The target is an HNH endonuclease from Bacillota, or possibly one domain of it. The binder is an antibody Fv, with VH and VL each numbered sequentially. All the complexes described here are computer models, and every binding outcome is a prediction drawn from them, not a measurement.

Target sequence: MENPLHGETTEYNDNRVSLYVGQNGKCSITGEQLQISNMETHHKVSRKDGGKDEYKNLTLIILDIHKLIHAVTEEVVQKYMNKVRKFIDAKNLIKLNKLRNLVGNCELYID

Starting design: VH: QVQLQQSGADLVRPGASVKLSCTASGFTITLYAIHWVKQRPEQGLEWIGRIQALTGKAKYAPKFQDKATLTADTSSNTAYLQLSSLTSEDTAVYYCGRLNNPPSWGQGTTLTVSS VL: DIVMTQSQKLMSTSVGDRVSITCKASQIINDDLAWYQQKPGQSPKPLIYLASTRNTGVPDRFTGSGSGTDFTLTINNVQSDDLADYFCLQANRIPRTFGAGTKLELK

Here is the predicted structure of the unmutated complex.
Amino acid sequence: MENPLHGETTEYNDNRVSLYVGQNGKCSITGEQLQISNMETHHKVSRKDGGKDEYKNLTLIILDIHKLIHAVTEEVVQKYMNKVRKFIDAKNLIKLNKLRNLVGNCELYID
Amino acid sequence: QVQLQQSGADLVRPGASVKLSCTASGFTITLYAIHWVKQRPEQGLEWIGRIQALTGKAKYAPKFQDKATLTADTSSNTAYLQLSSLTSEDTAVYYCGRLNNPPSWGQGTTLTVSS
Amino acid sequence: DIVMTQSQKLMSTSVGDRVSITCKASQIINDDLAWYQQKPGQSPKPLIYLASTRNTGVPDRFTGSGSGTDFTLTINNVQSDDLADYFCLQANRIPRTFGAGTKLELK
Repeated sequence: MENPLHGETTEYNDNRVSLYVGQNGKCSITGEQLQISNMETHHKVSRKDGGKDEYKNLTLIILDIHKLIHAVTEEVVQKYMNKVRKFIDAKNLIKLNKLRNLVGNCELYID
Repeated sequence: QVQLQQSGADLVRPGASVKLSCTASGFTITLYAIHWVKQRPEQGLEWIGRIQALTGKAKYAPKFQDKATLTADTSSNTAYLQLSSLTSEDTAVYYCGRLNNPPSWGQGTTLTVSS
Repeated sequence: DIVMTQSQKLMSTSVGDRVSITCKASQIINDDLAWYQQKPGQSPKPLIYLASTRNTGVPDRFTGSGSGTDFTLTINNVQSDDLADYFCLQANRIPRTFGAGTKLELK
């Protein structure tokens, strides 16, 4: 976590470290331990839509959740929901759906 | 606490229709698919279908495709099962539920179809 | 449709015993297997979901194991209150399908 990413602002990299500590090294949606191989820094409001690198606009998530935020087909939603289903209760689904809403995607449900 | 409250027992004539209700408390039905299950003593448990309350989309088991209609009303947090063209084969206990995270079932509604 | 087979229709046991109830799926269903307990005149009570996750309030003497096609519900230290029908449900594919059940009774 301590290595800055090339091409990103100092604010972005500082906030990544702060989020890691603030989230106890865990995915903000599933509570799973973040590792370098599966960690994604996600902009809640995308840069395209004017989102900035401030702390409140960033969250740390696992790759499978990142894929699920952007998934738009039933096949892809099913694939990634199956990978994380054990960790998605109503509380976590509300969090996930907030992130999906911000990127313009439909809300998901537990089947 | 999570609870699903089903409508009371019903006695109906063959050929009629009936609408059974299932009201959730402790969670919003837009977060879960609501499933419906039929139980008869000698036939066991049969899955009827499920509804996504947010979109109104339902899926059905093939044998119930022309028998059952699933609807939901998000403002009352209630799912419905309508059964049409009732026969004696529709006499059963009907359950509603969510099947995961965690599962929770209603208490069941006994439907009796009798002449 | 996925057929769920519980080969044991009736099992006799004694209080304090360990009992294993099996369920086999006709196709791979990963971990999408649930176990239910049902007593006469009552609705099904969820015990286990996602093959091994205990539902709230279920004693830890109930354990679920298996994945893919072969699943087991194990009851350790059987109590008289555990005498019931037990059935599995697959939630992998539509239509959802149930096992026919295994009745647990006292010797």

The site combines helical target residues (E74, Q78, N82, R85, K86, A90, L93 and I94) with loop residues I88 and D89 and the C-terminal Y109, I110 and D111. Each mutant is compared with the parent sequence, meaning the best design so far. Binder residues are labeled VH or VL; unlabeled residues belong to the target.

## Mutant 1

VH A33I with VL L50E/R96H is predicted to bind far worse. In the parent, VH A33 (CDR-H1) sits against Y109 and D111, VL L50 (CDR-L2) rests on R85 and K86, and VL R96 (CDR-L3) forms a salt bridge with D111. The mutant cannot be placed reliably, but a branched side chain may crowd the target's tail, and mostly neutral histidine is a poor replacement for arginine's charge.

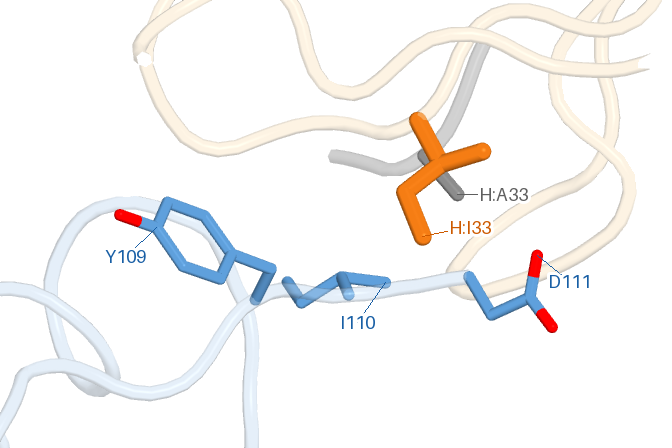
VH A33I beside Y109, I110 and D111, with the old side chain gray, the new one orange and target residues blue. Only one of the repeated predictions is pictured each time, with dashes for its possible hydrogen bonds; the text goes by what most predictions agree on, which may be fewer bonds.

## Mutant 2

VH L31H/Y32I/N100K scores far below the parent. In CDR-H1, VH 31 trades hydrophobic L93 and I94 for E107 and Y109, while VH 32 keeps A90 but loses I110. In CDR-H3, the lysine touches I110 but lacks asparagine's hydrogen bond to the D111 backbone. New contacts form elsewhere, yet apparently do not compensate.

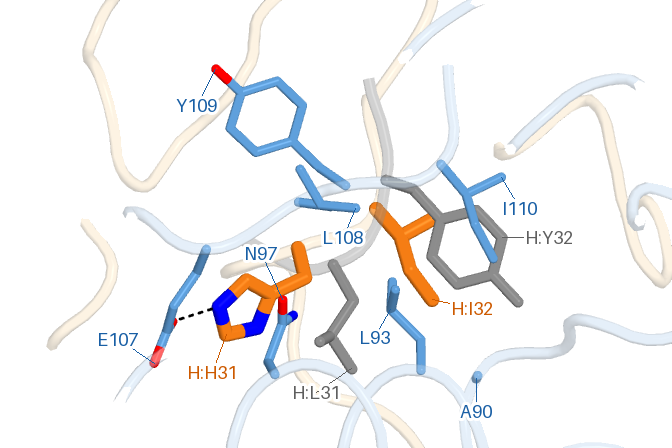
VH L31H/Y32I with target residues including A90, L93, E107, Y109 and I110.

## Mutant 3

With VH L31F/H35K, the design is expected to be a much weaker binder. No dependable complex emerges. Phenylalanine may be too bulky for leucine's place against L93 and I94. Lysine could in principle pair with D111, but may not reproduce the hydrogen bond from the compact VH H35 in CDR-H1.

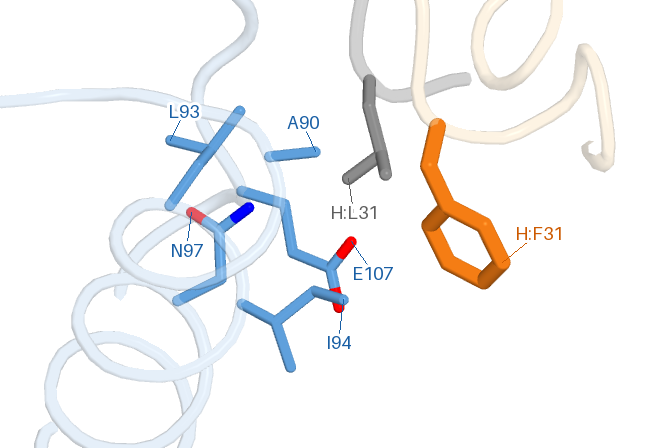
VH L31F laid onto the parent's pose, near A90, L93 and I94.

## Mutant 4

VH T30A/Y32V/R50N is predicted to diminish binding sharply, and its position on the target is uncertain. VH T30 only grazes Y109, so the other substitutions are likelier causes. Valine offers A90 and I110 less surface than tyrosine, and neutral asparagine cannot keep the salt bridge between VH R50 (CDR-H2) and D111.

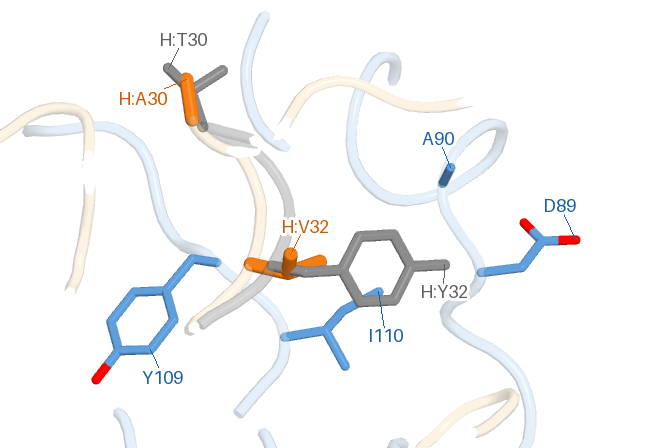
VH T30A/Y32V laid onto the parent's pose, near A90, Y109 and I110.

## Mutant 5

Combining VH Y32I/L54S with VL D32T gives a design predicted to bind much worse, with no trustworthy arrangement to inspect. VH L54 (CDR-H2) has only a marginal contact with E107. Losing the VH Y32 ring and the salt bridge from VL D32 (CDR-L1) to R85 plausibly matters more.

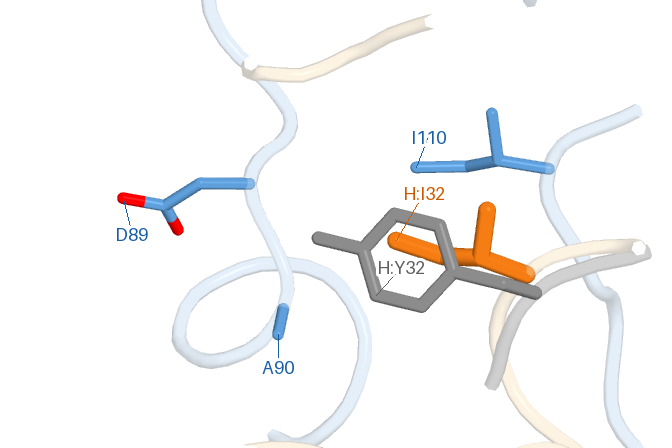
VH Y32I near D89, A90 and I110.

## Mutant 6

VH N101A with VL L50H scores well below the parent and yields no reliable complex. VH N101, in CDR-H3, hydrogen-bonds to the backbone of R85 and I88, which alanine's methyl group cannot do. The histidine also changes the nonpolar surface that VL L50 presents to R85 and K86.

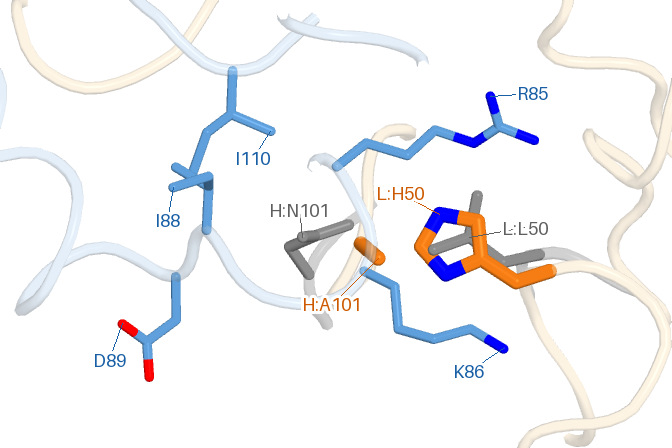
VH N101A and VL L50H laid onto the parent's pose, near R85, K86 and I88.

## Mutant 7

Pairing VH Y32H with VL D31K is expected to make a far weaker binder, and the model cannot settle on a placement. Histidine keeps a ring, but a smaller, more polar one for A90 and I110. VL D31 (CDR-L1) has no persistent contact, although reversing its charge could be unfavorable opposite a basic helix.

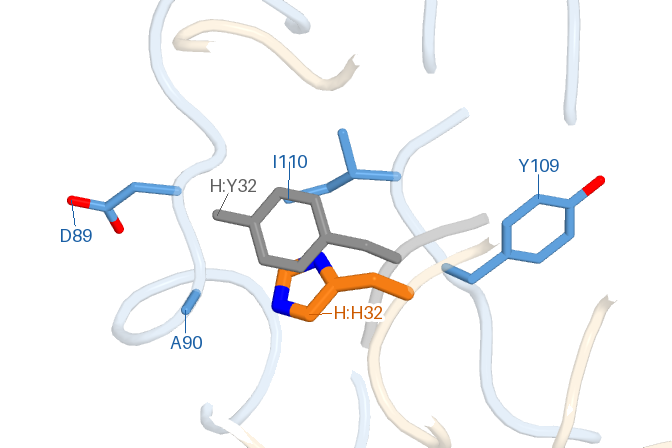
VH Y32H laid onto the parent's pose, near A90, Y109 and I110.

## Mutant 8

VH Q52R with VL D32T is predicted to bind worse. In CDR-H2, arginine gives up glutamine's hydrogen bond to Y109 and forms salt bridges with E74 and D111. However, the threonine merely touches R85, where aspartate paired with its charge, and the hydrogen bonds from VH H35 to D111 and VH R50 to Y109 disappear. New salt bridges need not be a net gain.

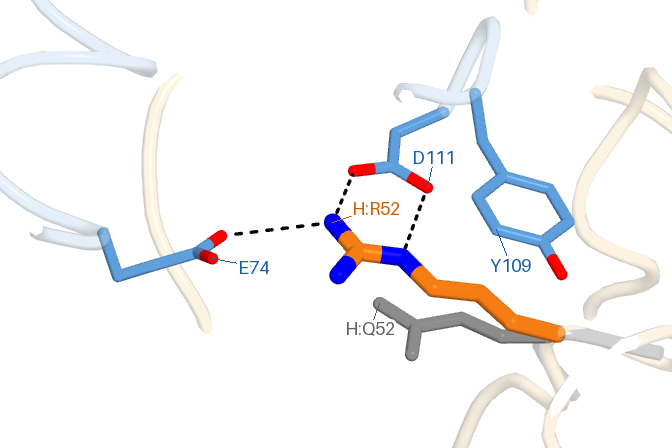
VH Q52R with E74, Y109 and D111.

## Mutant 9

For VH T30L/R50Q/N101L, the prediction is much worse binding, without a credible bound structure. Glutamine removes the charge VH R50 offers D111, and leucine cannot make the VH N101 hydrogen bonds to the R85 and I88 backbone. Either loss could outweigh the change at peripheral VH 30.

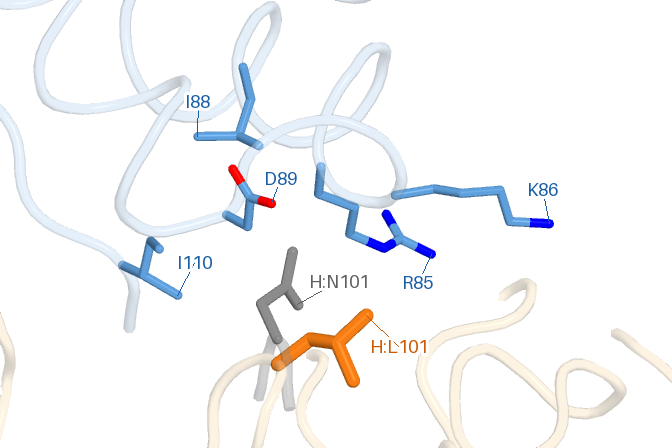
VH N101L laid onto the parent's pose, near R85, I88 and I110.

## Mutant 10

VH A33H/L54Y with VL D31E is predicted to boost binding. VH H33 keeps alanine's contacts with Y109 and D111 and its backbone hydrogen bond with I110, then adds a hydrogen bond to D111. That is the likeliest benefit, though it is not isolated: VH Y54 just brushes Y109, and VL E31 has no lasting contact.

The pose also shifts. VH L31 takes over A90 from VH Y32, the VH L99 backbone bonds to R85, and VH R50 loses its bond to Y109. All three substitutions pass into the new parent sequence.

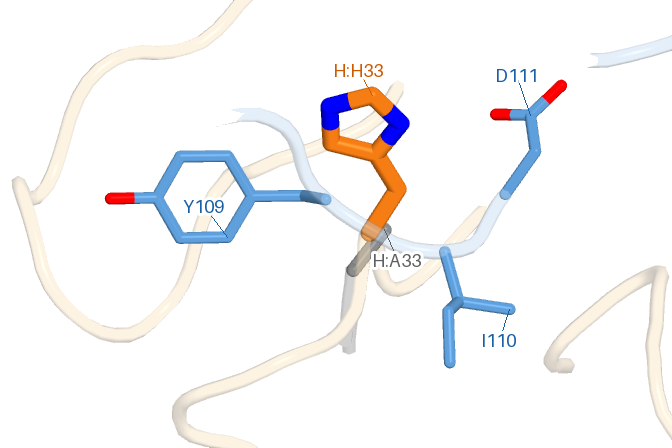
VH A33H with Y109, I110 and D111.

## Mutant 11

VH R50L/R98V with VL L50I scores far below the new parent and cannot be positioned with confidence. In the shifted pose, VH R50, VH R98 (CDR-H3) and VL L50 only skim E74, D111 and N82, respectively, so direct contacts do not explain the drop. The arginines may support the loops or attract the acidic tail from a distance.

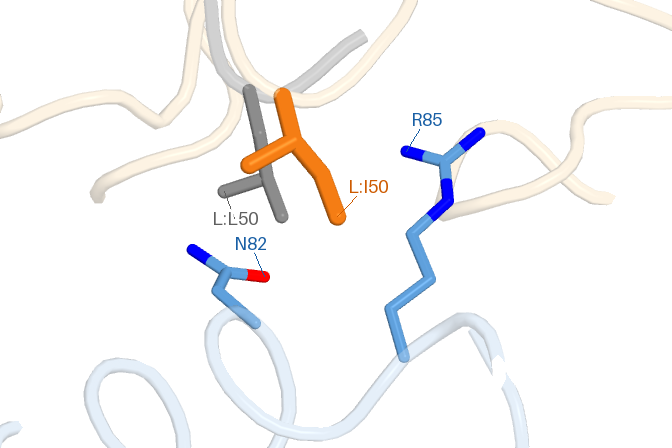
VL L50I laid onto the parent's pose, near N82 and R85.

## Mutant 12

Introducing VH Y32P and VL I94L is expected to give a much weaker binder, and no convincing complex forms. VL I94 (CDR-L3) hardly reaches E74. Proline is the stronger suspect: it removes the aromatic ring lying against I110 and could distort CDR-H1 between two residues that bond to the I110 backbone.

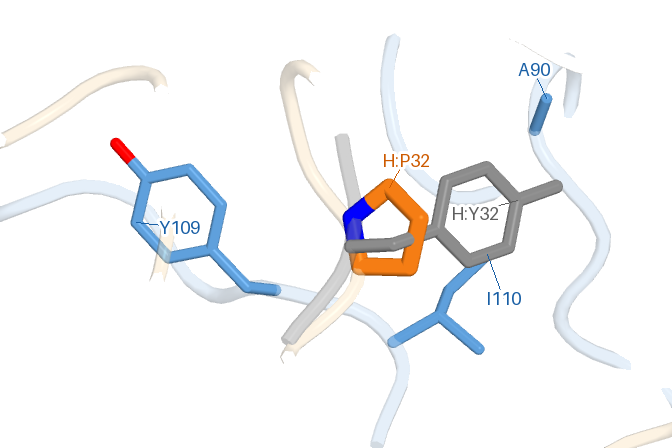
VH Y32P laid onto the parent's pose, near A90, Y109 and I110.

## Mutant 13

VH Y54I with VL N55D is predicted to bind better. The isoleucine fits against the Y109 ring, which tyrosine only grazed. In CDR-L2, aspartate turns asparagine's marginal contact with R85 into a salt bridge. Both changes suit their partners chemically, so the credit cannot be divided, and both join the parent sequence.

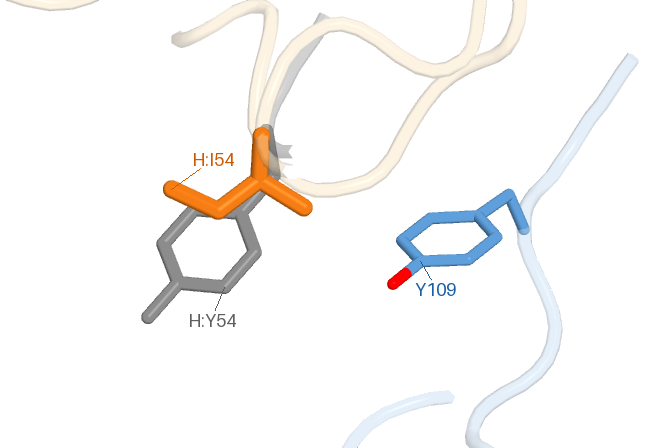
VH Y54I beside Y109.

## Mutant 14

VH N100D with VL Y49S/I94H scores about level with the parent, which is retained. The aspartate converts a hydrogen bond to R85 into a salt bridge, but puts a negative charge close to D111. The framework residue VL 49 loses its contact with R85, as does the VH L99 backbone, while VL H94 only brushes Q78. Gains and losses may cancel.

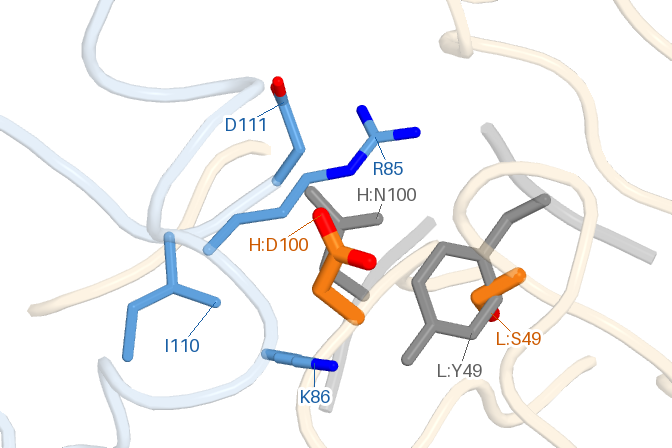
VH N100D and VL Y49S with R85, K86, I110 and D111.

## Mutant 15

VH H33A/I54K/N100Y is predicted to diminish binding greatly. Returning VH 33 to alanine removes its hydrogen bond to D111 and its contact with Y109. VH Y100 touches R85, I110 and D111 but lacks asparagine's hydrogen bonds, and those of VH L99 vanish too. VH K54 stays against Y109 and gains a salt bridge with E107, seemingly too little to offset these losses.

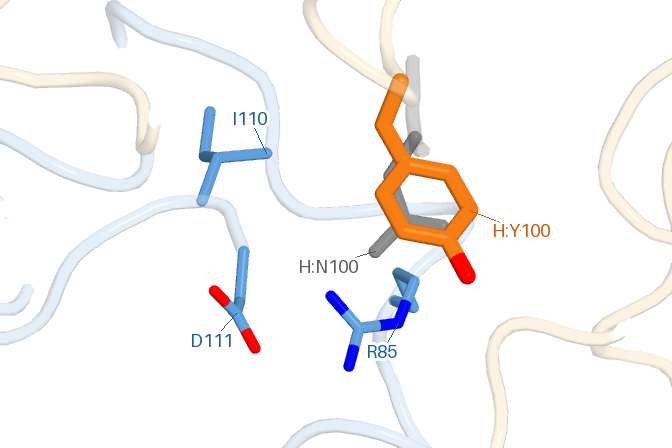
VH N100Y with R85, I110 and D111.

## Mutant 16

With VH H33F and VL L50E, binding is predicted to be far worse, and the complex is too uncertain to read. Phenylalanine supplies a ring but cannot hydrogen-bond to D111. Glutamate puts a charge where leucine rests against N82, which may add to the cost.

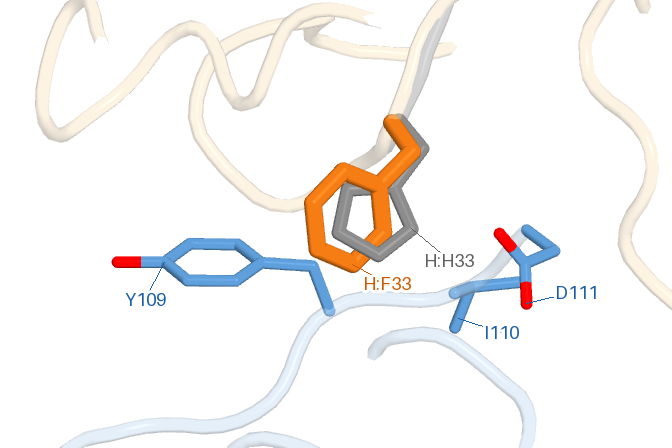
VH H33F laid onto the parent's pose, near Y109, I110 and D111.

## Mutant 17

VH L31V/H33Y with VL R96N is expected to be a far weaker binder. The shorter valine keeps A90 and L93 but loses I94. Tyrosine still lies against Y109 and D111, without histidine's hydrogen bond. VL N96 loses both the D111 salt bridge and a hydrogen bond to Q78. Salt bridges from VH R50 to D111 and VL D32 to R85 return, apparently without repairing the damage.

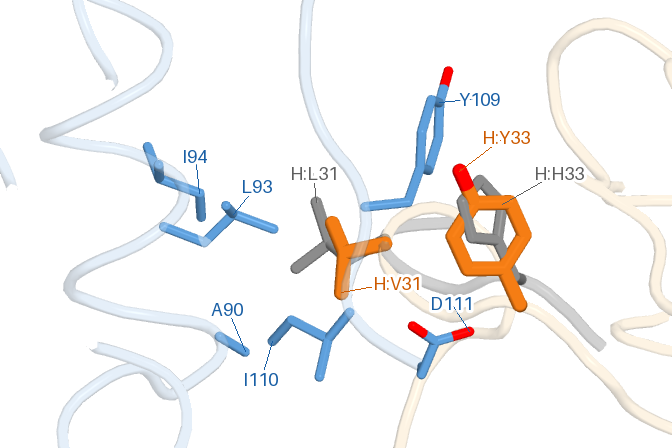
VH L31V/H33Y with A90, L93, I94, Y109, I110 and D111.

## The final design and its interface

The best design overall is mutant 13, which differs from the start by VH A33H/L54I and VL D31E/N55D. It is predicted to bind better than the starting design, and its modeled interface is moderately confident.

Final design: VH: QVQLQQSGADLVRPGASVKLSCTASGFTITLYHIHWVKQRPEQGLEWIGRIQAITGKAKYAPKFQDKATLTADTSSNTAYLQLSSLTSEDTAVYYCGRLNNPPSWGQGTTLTVSS VL: DIVMTQSQKLMSTSVGDRVSITCKASQIINEDLAWYQQKPGQSPKPLIYLASTRDTGVPDRFTGSGSGTDFTLTINNVQSDDLADYFCLQANRIPRTFGAGTKLELK

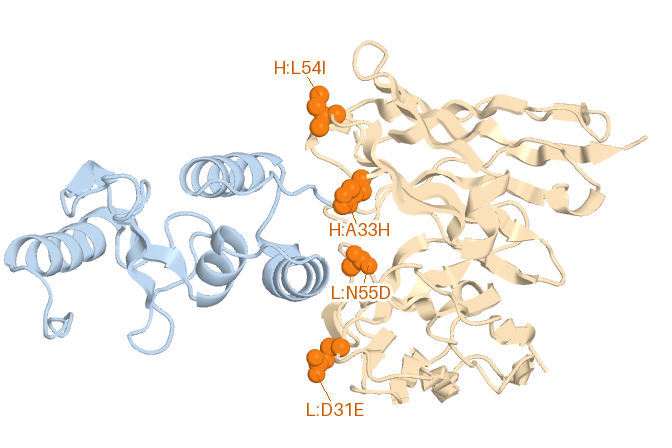
The final complex, with the target pale blue, the binder pale orange and side chains that differ from the start shown as orange spheres.

Because substitutions always come in groups, the preferences at single positions are inferences. Above all, the predictions favor a polar, positively charged pocket for D111: histidines at VH 33 and 35, arginine at VL 96, and backbone hydrogen bonds from VH 99 and 100. The neighboring hydrophobic surface suits leucine at VH 31 against A90, L93 and I94, tyrosine at VH 32 against I110, and isoleucine at VH 54 against Y109.

At R85, the models favor aspartate at VL 55 and small hydrogen-bonding side chains in CDR-H3. Asparagine or possibly aspartate serves at VH 100, while asparagine at VH 101 holds the R85 and I88 backbone. VL D32 and VL L50 meet N82, and VH K59 pairs with E74.

The predictions argue against isoleucine, phenylalanine or tyrosine at VH 33, long or bulky residues at VH 100, and nonpolar ones at VH 101. Every mutant replacing VH L31, Y32 or R50, or VL L50 or R96, scores far below its parent, so these are best kept, even where their direct contacts look modest.